The target is the DRBM domain of Ribonuclease 3 from Wolbachia sp. subsp. Brugia malayi.

Target sequence: DPKTSLQEWTQKNKLPLPEYELMKQTGPAHSPEFTISICIENYGKVFACASSKKVAEQKAAELMLEKINN

Starting nanobody, numbered sequentially: EVQLVESGGGLVQPGGSLRLSCAASGRTSGIVLMAWYRQAPGKGRELVAGIFIDGSTDYADSVKGRFTISRDNAKNTLYLQMNSLRPEDTAVYYCAAVLVGGFGDDGLLGANVNYWGQGTLVTVSS

Predicted complex (target, then binder):
Amino acid sequence: DPKTSLQEWTQKNKLPLPEYELMKQTGPAHSPEFTISICIENYGKVFACASSKKVAEQKAAELMLEKINN
Amino acid sequence: EVQLVESGGGLVQPGGSLRLSCAASGRTSGIVLMAWYRQAPGKGRELVAGIFIDGSTDYADSVKGRFTISRDNAKNTLYLQMNSLRPEDTAVYYCAAVLVGGFGDDGLLGANVNYWGQGTLVTVSS
């Protein structure tokens, strides 16, 4: 669960909690695109686009975790 | 599917300038980062500059102050203005588009490039 893992990591490292934000929703109603950002103050920001907010947030959190674990 | 077509490469003397263009077409609304990479002979492909959907930019240290990345959203076109060119800038330059990517305090967070262009050759030589 990448969103939970990211939250736990920020708490262990005394960083602010990740803030997720919907930046835009595009495309037709039956096939929408959701573009979201994750921001961790004093660490970084990631953007992702997917067919649902949940999937976009999961993809963005996964990328941030990959950076952290490297 | 996204298609990327680069143009503007060529032969230029040291100290000269070139402007590269990358026209994007297809389903471009999901792109969150566009970037220029380059690959010199015998070397790996390296990031040169990126521009994110929120307008923020990042540059490799070797090109800061000399190269400027920009995007014309109305034309779906990415640009790279290259000034004060040096022989070590000689490379094939590739346009890249990313659906998931970011940046941090030390530059670009790892990003898997989703679409590549075919590249345009820049040669800096006397």

All structures and outcomes here are computed predictions, not laboratory measurements.

## Trial 1: G30R, F103I

The binder's G30 in CDR1 grazes target E33 and C49, while F103 in CDR3 rests against target K45 and pairs with its backbone. Judged against the starting design, this variant's predicted hold is looser. It has no reliable pose, so neither replacement can be singled out.

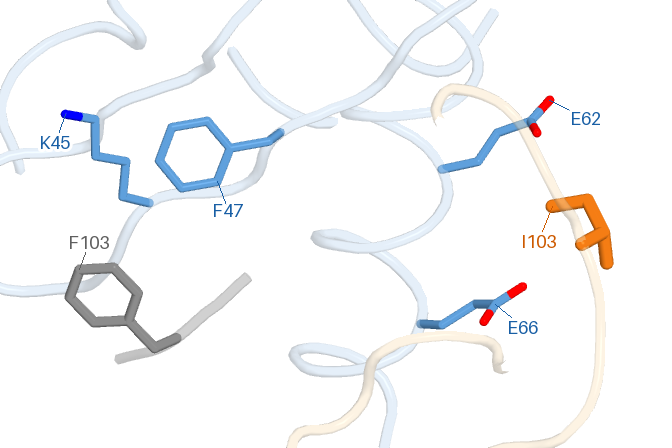
F103I overlaid on the earlier pose near target K45 and F47, with the old side chain gray, the new one orange and target residues blue. Here and below, any dashes link polar atoms that lie close in one sampled model; some don't hold up in repeat predictions, and the text doesn't count them.

## Trial 2: F103Y, A111L

In CDR3, F103 lies against target K45 and A111 brushes target L63. The variant's affinity is estimated to be higher than the starting design's, and both replacements carry forward. Y103 keeps the K45 contacts and adds packing against target F47, while L111 makes no lasting contact. The extra aromatic packing may explain the gain, though it is not isolated.

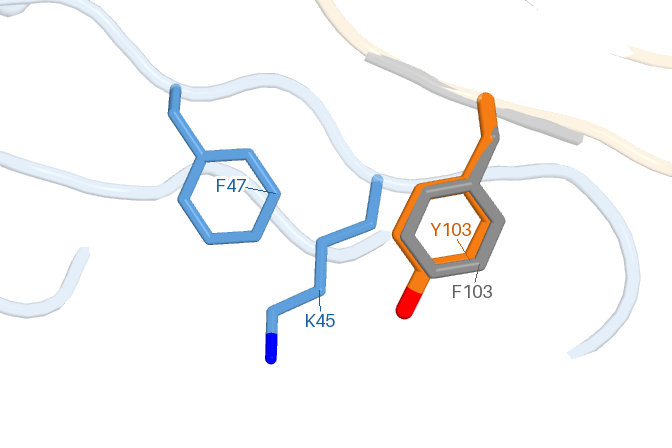
F103Y beside target K45 and F47.

## Trial 3: S29Y, V100N, D106E

S29 in CDR1 hydrogen-bonds to target K24 and E33. In CDR3, V100 sits against target A48, K59 and L63, and D106 forms a salt bridge with target K67. With these replacements, the binder is expected to bind far less tightly. No dependable pose emerges, but polar asparagine may be a poor fit for valine's largely nonpolar surroundings.

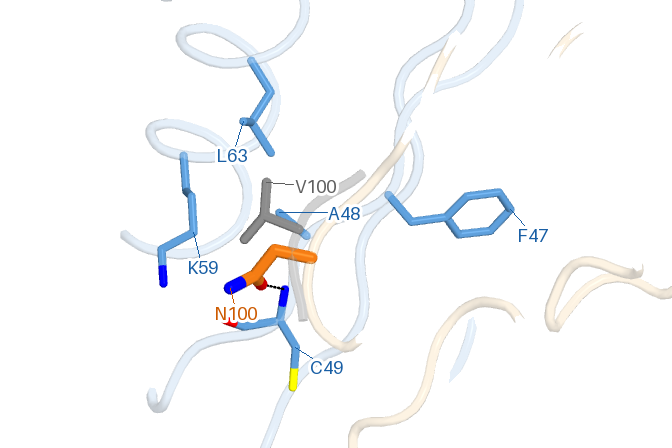
V100N among target A48, K59 and L63.

## Trial 4: V32I, Y103F, G110Q

V32 in CDR1 contacts target F47 and A48, Y103 contacts target K45 and F47, and G110 in CDR3 skims target L63. Against the best design so far, the modelled hold is much looser. The pose is uncertain. Since the starting design accommodates F103, added bulk at 32 or 110 is the likelier problem.

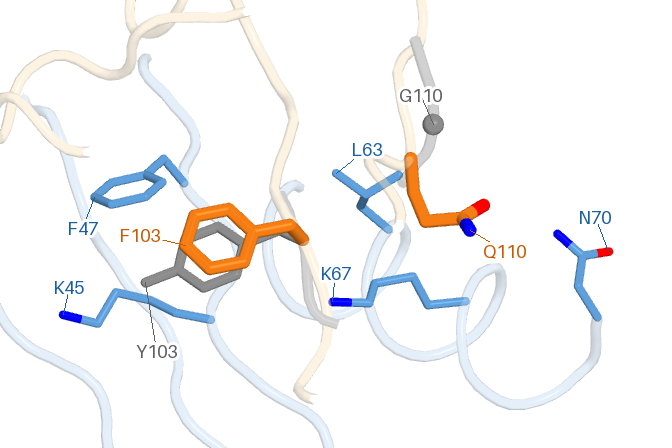
Y103F and G110Q with target K45, F47 and L63.

## Trial 5: V32R, G110Y

V32 rests on target F47 and A48, and G110 just reaches target L63. Estimated affinity is far below that of the best design so far. The new contacts are unclear, but arginine could put a charge on a hydrophobic patch, and tyrosine may not fit where glycine does.

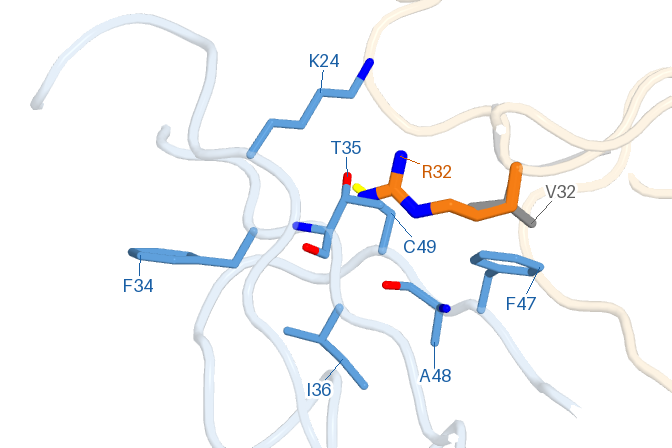
V32R overlaid on the earlier pose near target F47 and A48.

## Trial 6: D54N, L99G, G102S

D54 in CDR2 forms a salt bridge with target K45 and touches F47. In CDR3, L99 pairs with the backbone of target C49, and G102 grazes target K45, V46 and L63. Binding is expected to be much weaker. The binder cannot be placed reliably, perhaps because glycine at 99 loosens the strand that pairs with the target.

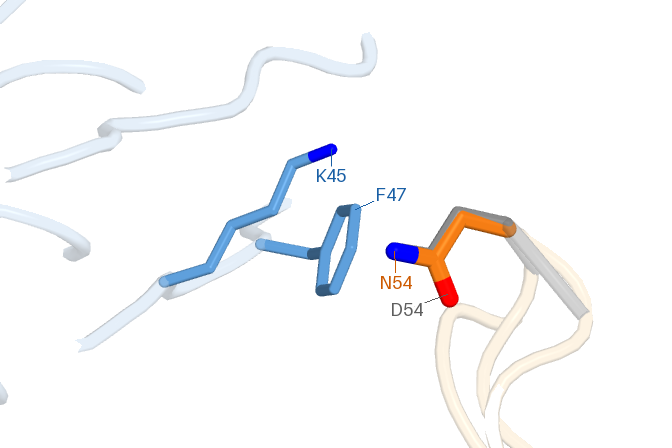
D54N overlaid on the earlier pose near target K45 and F47.

## Trial 7: R27I, F52R

R27 in CDR1 hydrogen-bonds to target S31, and F52 in CDR2 leans on target F47. The predicted hold is far looser than that of the best design so far. There is no clear pose, but isoleucine cannot make side-chain hydrogen bonds, and arginine probably suits F47 less well than a hydrophobic partner does.

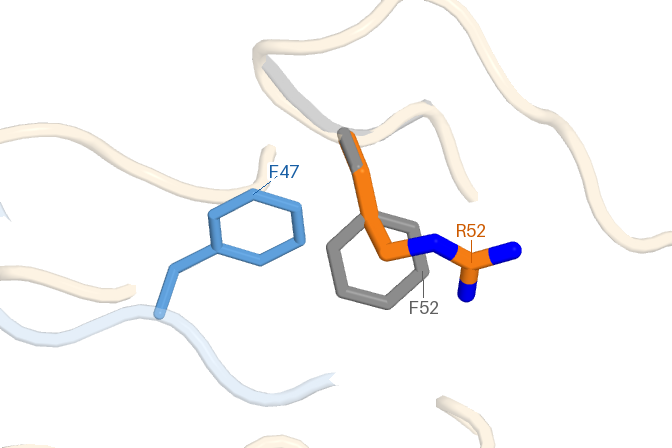
F52R overlaid on the earlier pose beside target F47.

## Trial 8: S29M, L99N, G104Q

S29 contacts target K24, T26 and E33, L99 pairs with target C49, and G104 in CDR3 brushes target Y43 and G44. Affinity is estimated to fall sharply. Placement is unreliable, leaving the lost serine hydroxyl, asparagine's low strand preference and crowding at 104 as possible causes.

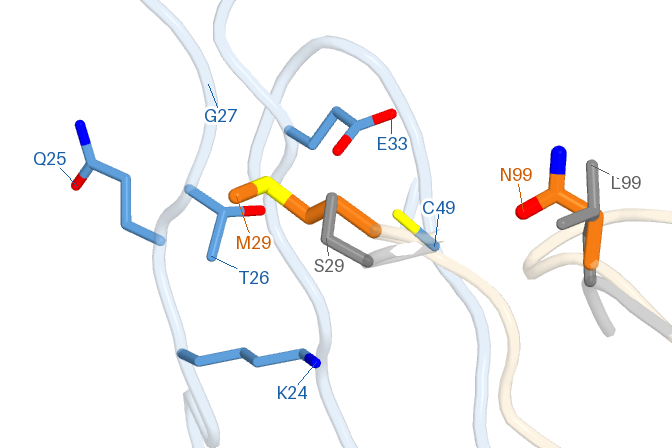
S29M and L99N overlaid on the earlier pose near target K24, T26, E33 and C49.

## Trial 9: I53Q, D54Y

In CDR2, I53 nestles against target M23 and F47, and D54 pairs with the charge of target K45. The binder is expected to bind far less tightly. Its contacts cannot be trusted, though polar glutamine plausibly covers M23 and F47 poorly.

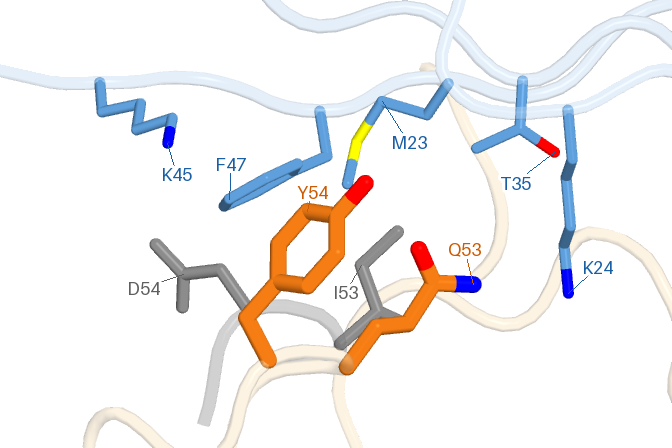
I53Q and D54Y overlaid on the earlier pose near target M23, K45 and F47.

## Trial 10: S29T, V32F, G101Y

S29 hydrogen-bonds to target K24 and E33, V32 touches target F47 and A48, and G101 in CDR3 pairs with the F47 backbone. Against the best design so far, the computed hold is much looser. No convincing pose results, possibly because two new rings crowd the same stretch of target strand.

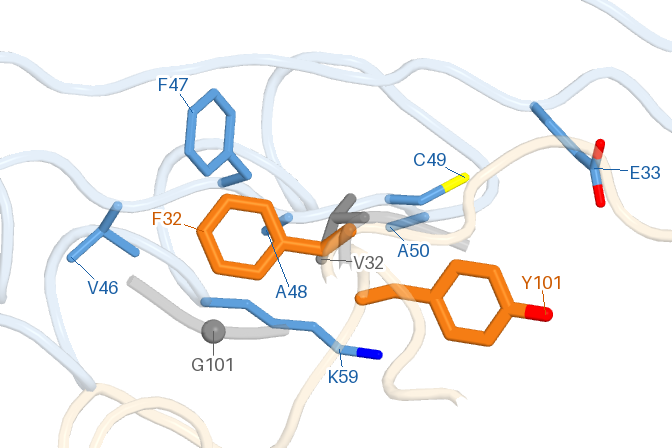
V32F and G101Y overlaid on the earlier pose near target F47 and A48.

## Trial 11: S29Q, G101F, Y103M

S29 contacts target K24, T26 and E33, while G101 and Y103 pair with the backbones of target F47 and K45. Estimated affinity is much lower than that of the best design so far. The geometry is doubtful, but a ring at 101 could again obstruct strand pairing.

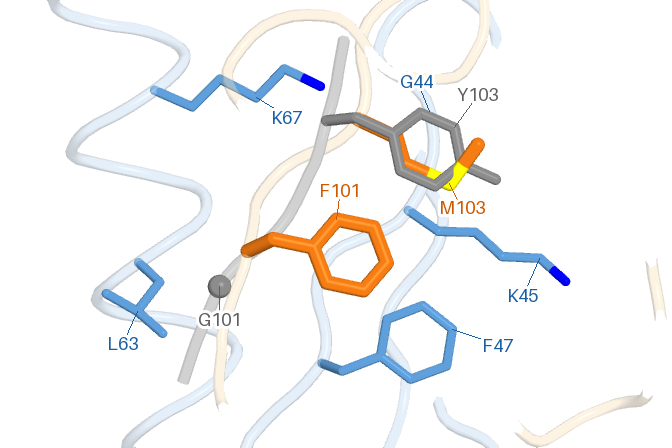
G101F and Y103M with target K45, F47 and L63.

## Trial 12: I53W, D54V

I53 covers target M23 and F47, next to the salt bridge from D54 to target K45. With both replaced, binding is expected to be far weaker. The pose is unresolved. Tryptophan may be too large despite being hydrophobic, and valine removes the charge at 54.

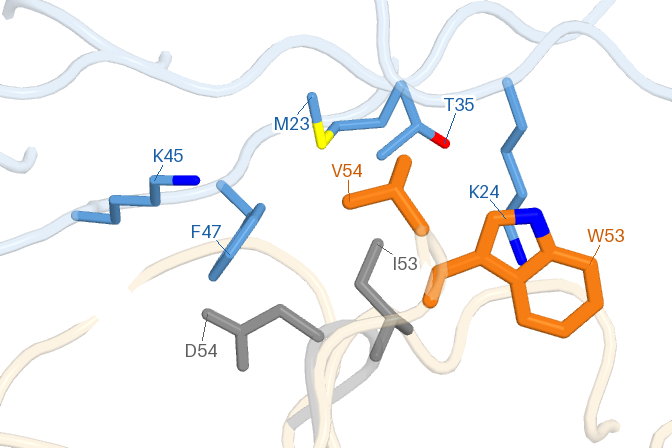
I53W and D54V with target M23, K45 and F47.

## Trial 13: Y103L, G104A

Y103 lies against target K45 and F47, and G104 skims target Y43 and G44. The predicted hold is neither firmer nor looser than that of the best design so far, which stays unchanged. L103 keeps the backbone bond to K45 but loses the packing. Meanwhile A104 settles against target Y43 and binder L109 against target L63, which may compensate.

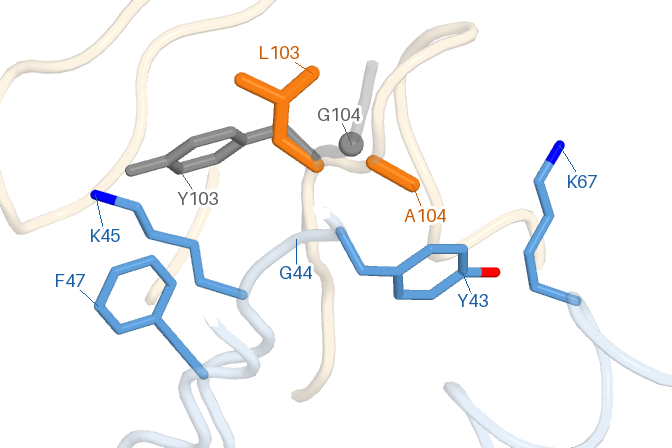
Y103L and G104A with target Y43, G44, K45 and F47.

## Trial 14: F52I, D58N, N112Y

F52 touches target F47, while D58 in CDR2 and N112 in CDR3 have no consistent target contact. Affinity is estimated to exceed that of the best design so far, and all three replacements carry forward. I52 still meets F47, N58 makes no lasting contact, and Y112 grazes target E66. Binder D54 loses its salt bridge and Y103 its packing against F47, so the contacts do not explain the gain.

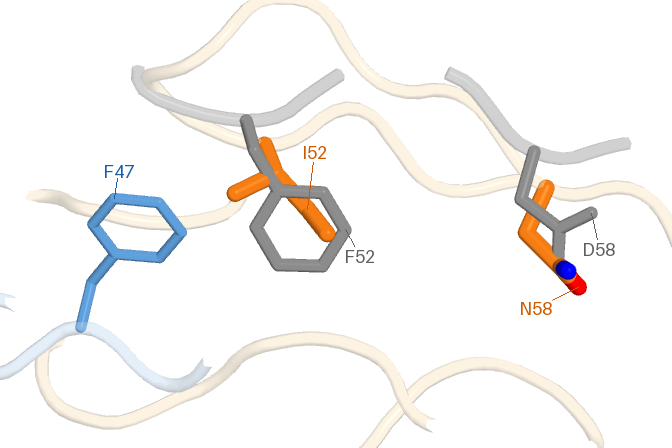
F52I and D58N with target F47.

## Trial 15: D106L, L109F

In CDR3, D106 forms a salt bridge with target K67, and L109 rests against target L63 and K67. The binder is expected to bind much less tightly. Without a reliable pose, the lost charge pair and a ring crowding the target helix are both plausible causes.

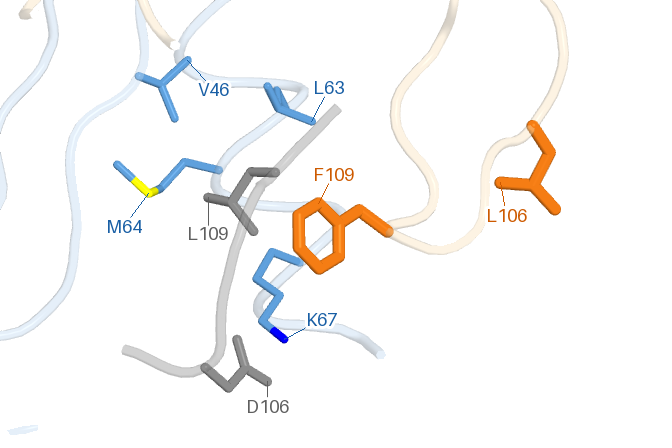
D106L and L109F overlaid on the earlier pose near target L63 and K67.

## Trial 16: G30E, L99V

G30 lightly touches target E33 and C49, and L99 pairs with the C49 backbone. Judged against the best design so far, the modelled hold is firmer, and both replacements are kept. E30 now packs against C49, despite lying near the like charge of target E33, and V99 retains the backbone bond. The added packing or valine's preference for strands could be responsible.

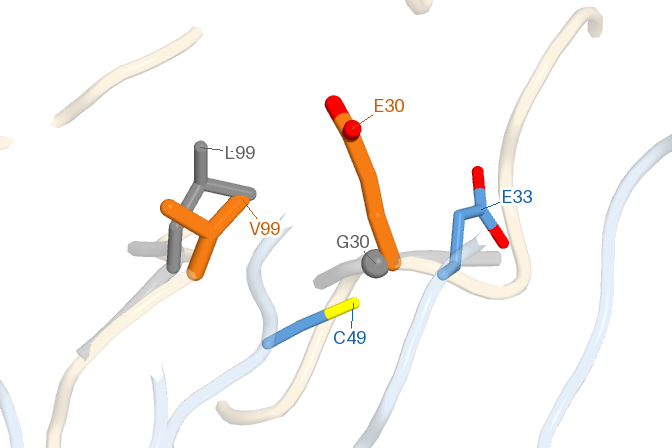
G30E and L99V with target E33 and C49.

## Trial 17: G101Y, L109T

G101 pairs with the backbone of target F47, and L109 covers target L63 and K67. Estimated affinity is far below that of the best design so far. No trustworthy pose emerges. This fits the earlier losses with rings at 101, although threonine may also weaken packing against the helix.

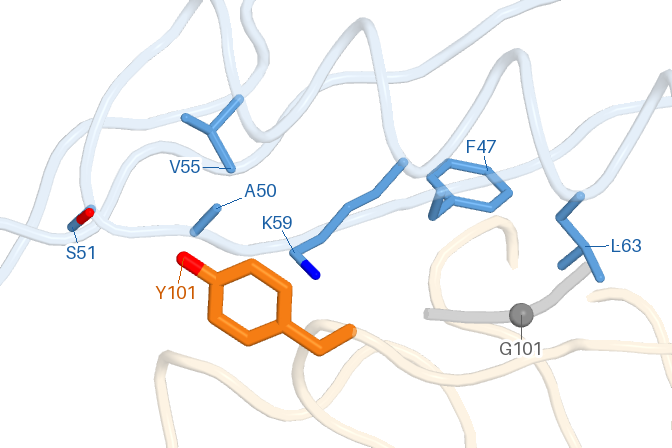
G101Y overlaid on the earlier pose near target F47, K59 and L63.

## Trial 18: Y103F, G104V

Y103 contacts target K45 through backbone and side chain, and G104 brushes target Y43, G44 and K67. Binding is expected to be far weaker. The new contacts are uncertain. Because F103 and A104 are each accommodated in other variants, branched valine at 104 is the likelier cause.

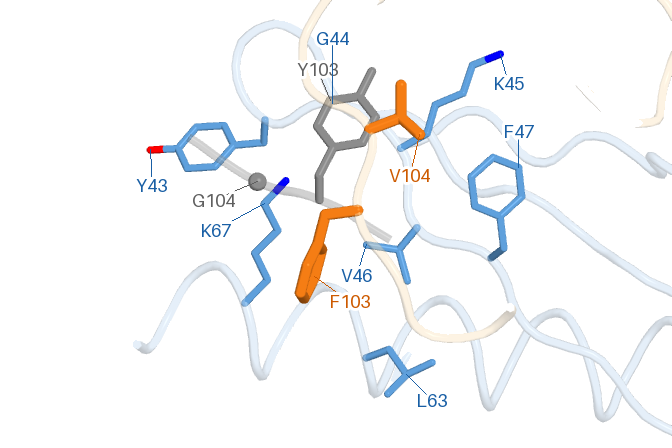
Y103F and G104V with target Y43, G44, K45 and K67.

## What the predictions favor

The best design overall comes from trial 16: EVQLVESGGGLVQPGGSLRLSCAASGRTSEIVLMAWYRQAPGKGRELVAGIIIDGSTNYADSVKGRFTISRDNAKNTLYLQMNSLRPEDTAVYYCAAVVVGGYGDDGLLGLYVNYWGQGTLVTVSS

It carries G30E, F52I, D58N, L99V, F103Y, A111L and N112Y. It is predicted to bind far more tightly than the starting design, with moderate confidence in the interface.

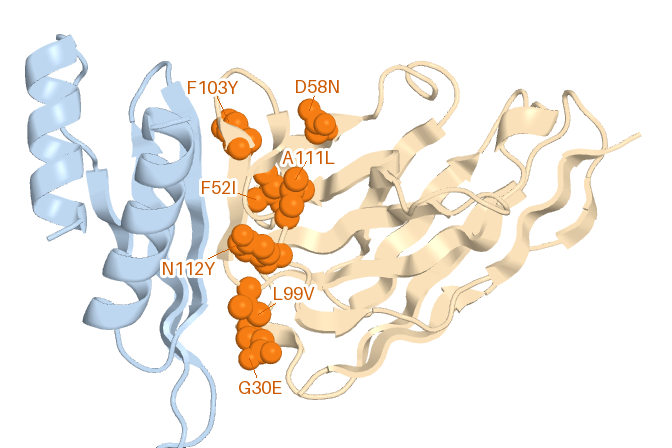
The final complex, with the target pale blue, the binder pale orange and side chains that differ from the start as orange spheres.

The predictions favor a CDR3 that runs along the target's strand, with binder V99, G101, Y103 and D105 pairing backbones with target C49, F47, K45 and Y43. Glycine at 101 and a small residue at 104 appear to suit this arrangement.

Medium-sized hydrophobic side chains supply much of the packing: binder V32, I52 and I53 surround target F47, while V100 and L109 meet target L63. Polar contacts flank them, with binder R27 and S29 engaging target E33, and acidic D105 and D106 engaging target K67. The salt bridge from binder D54 appears dispensable.

The changes to avoid are rings at binder position 101, extra bulk at 29, 32 or 110, and polar or charged replacements at the hydrophobic contacts. Each was tried alongside other replacements, so these remain inferences.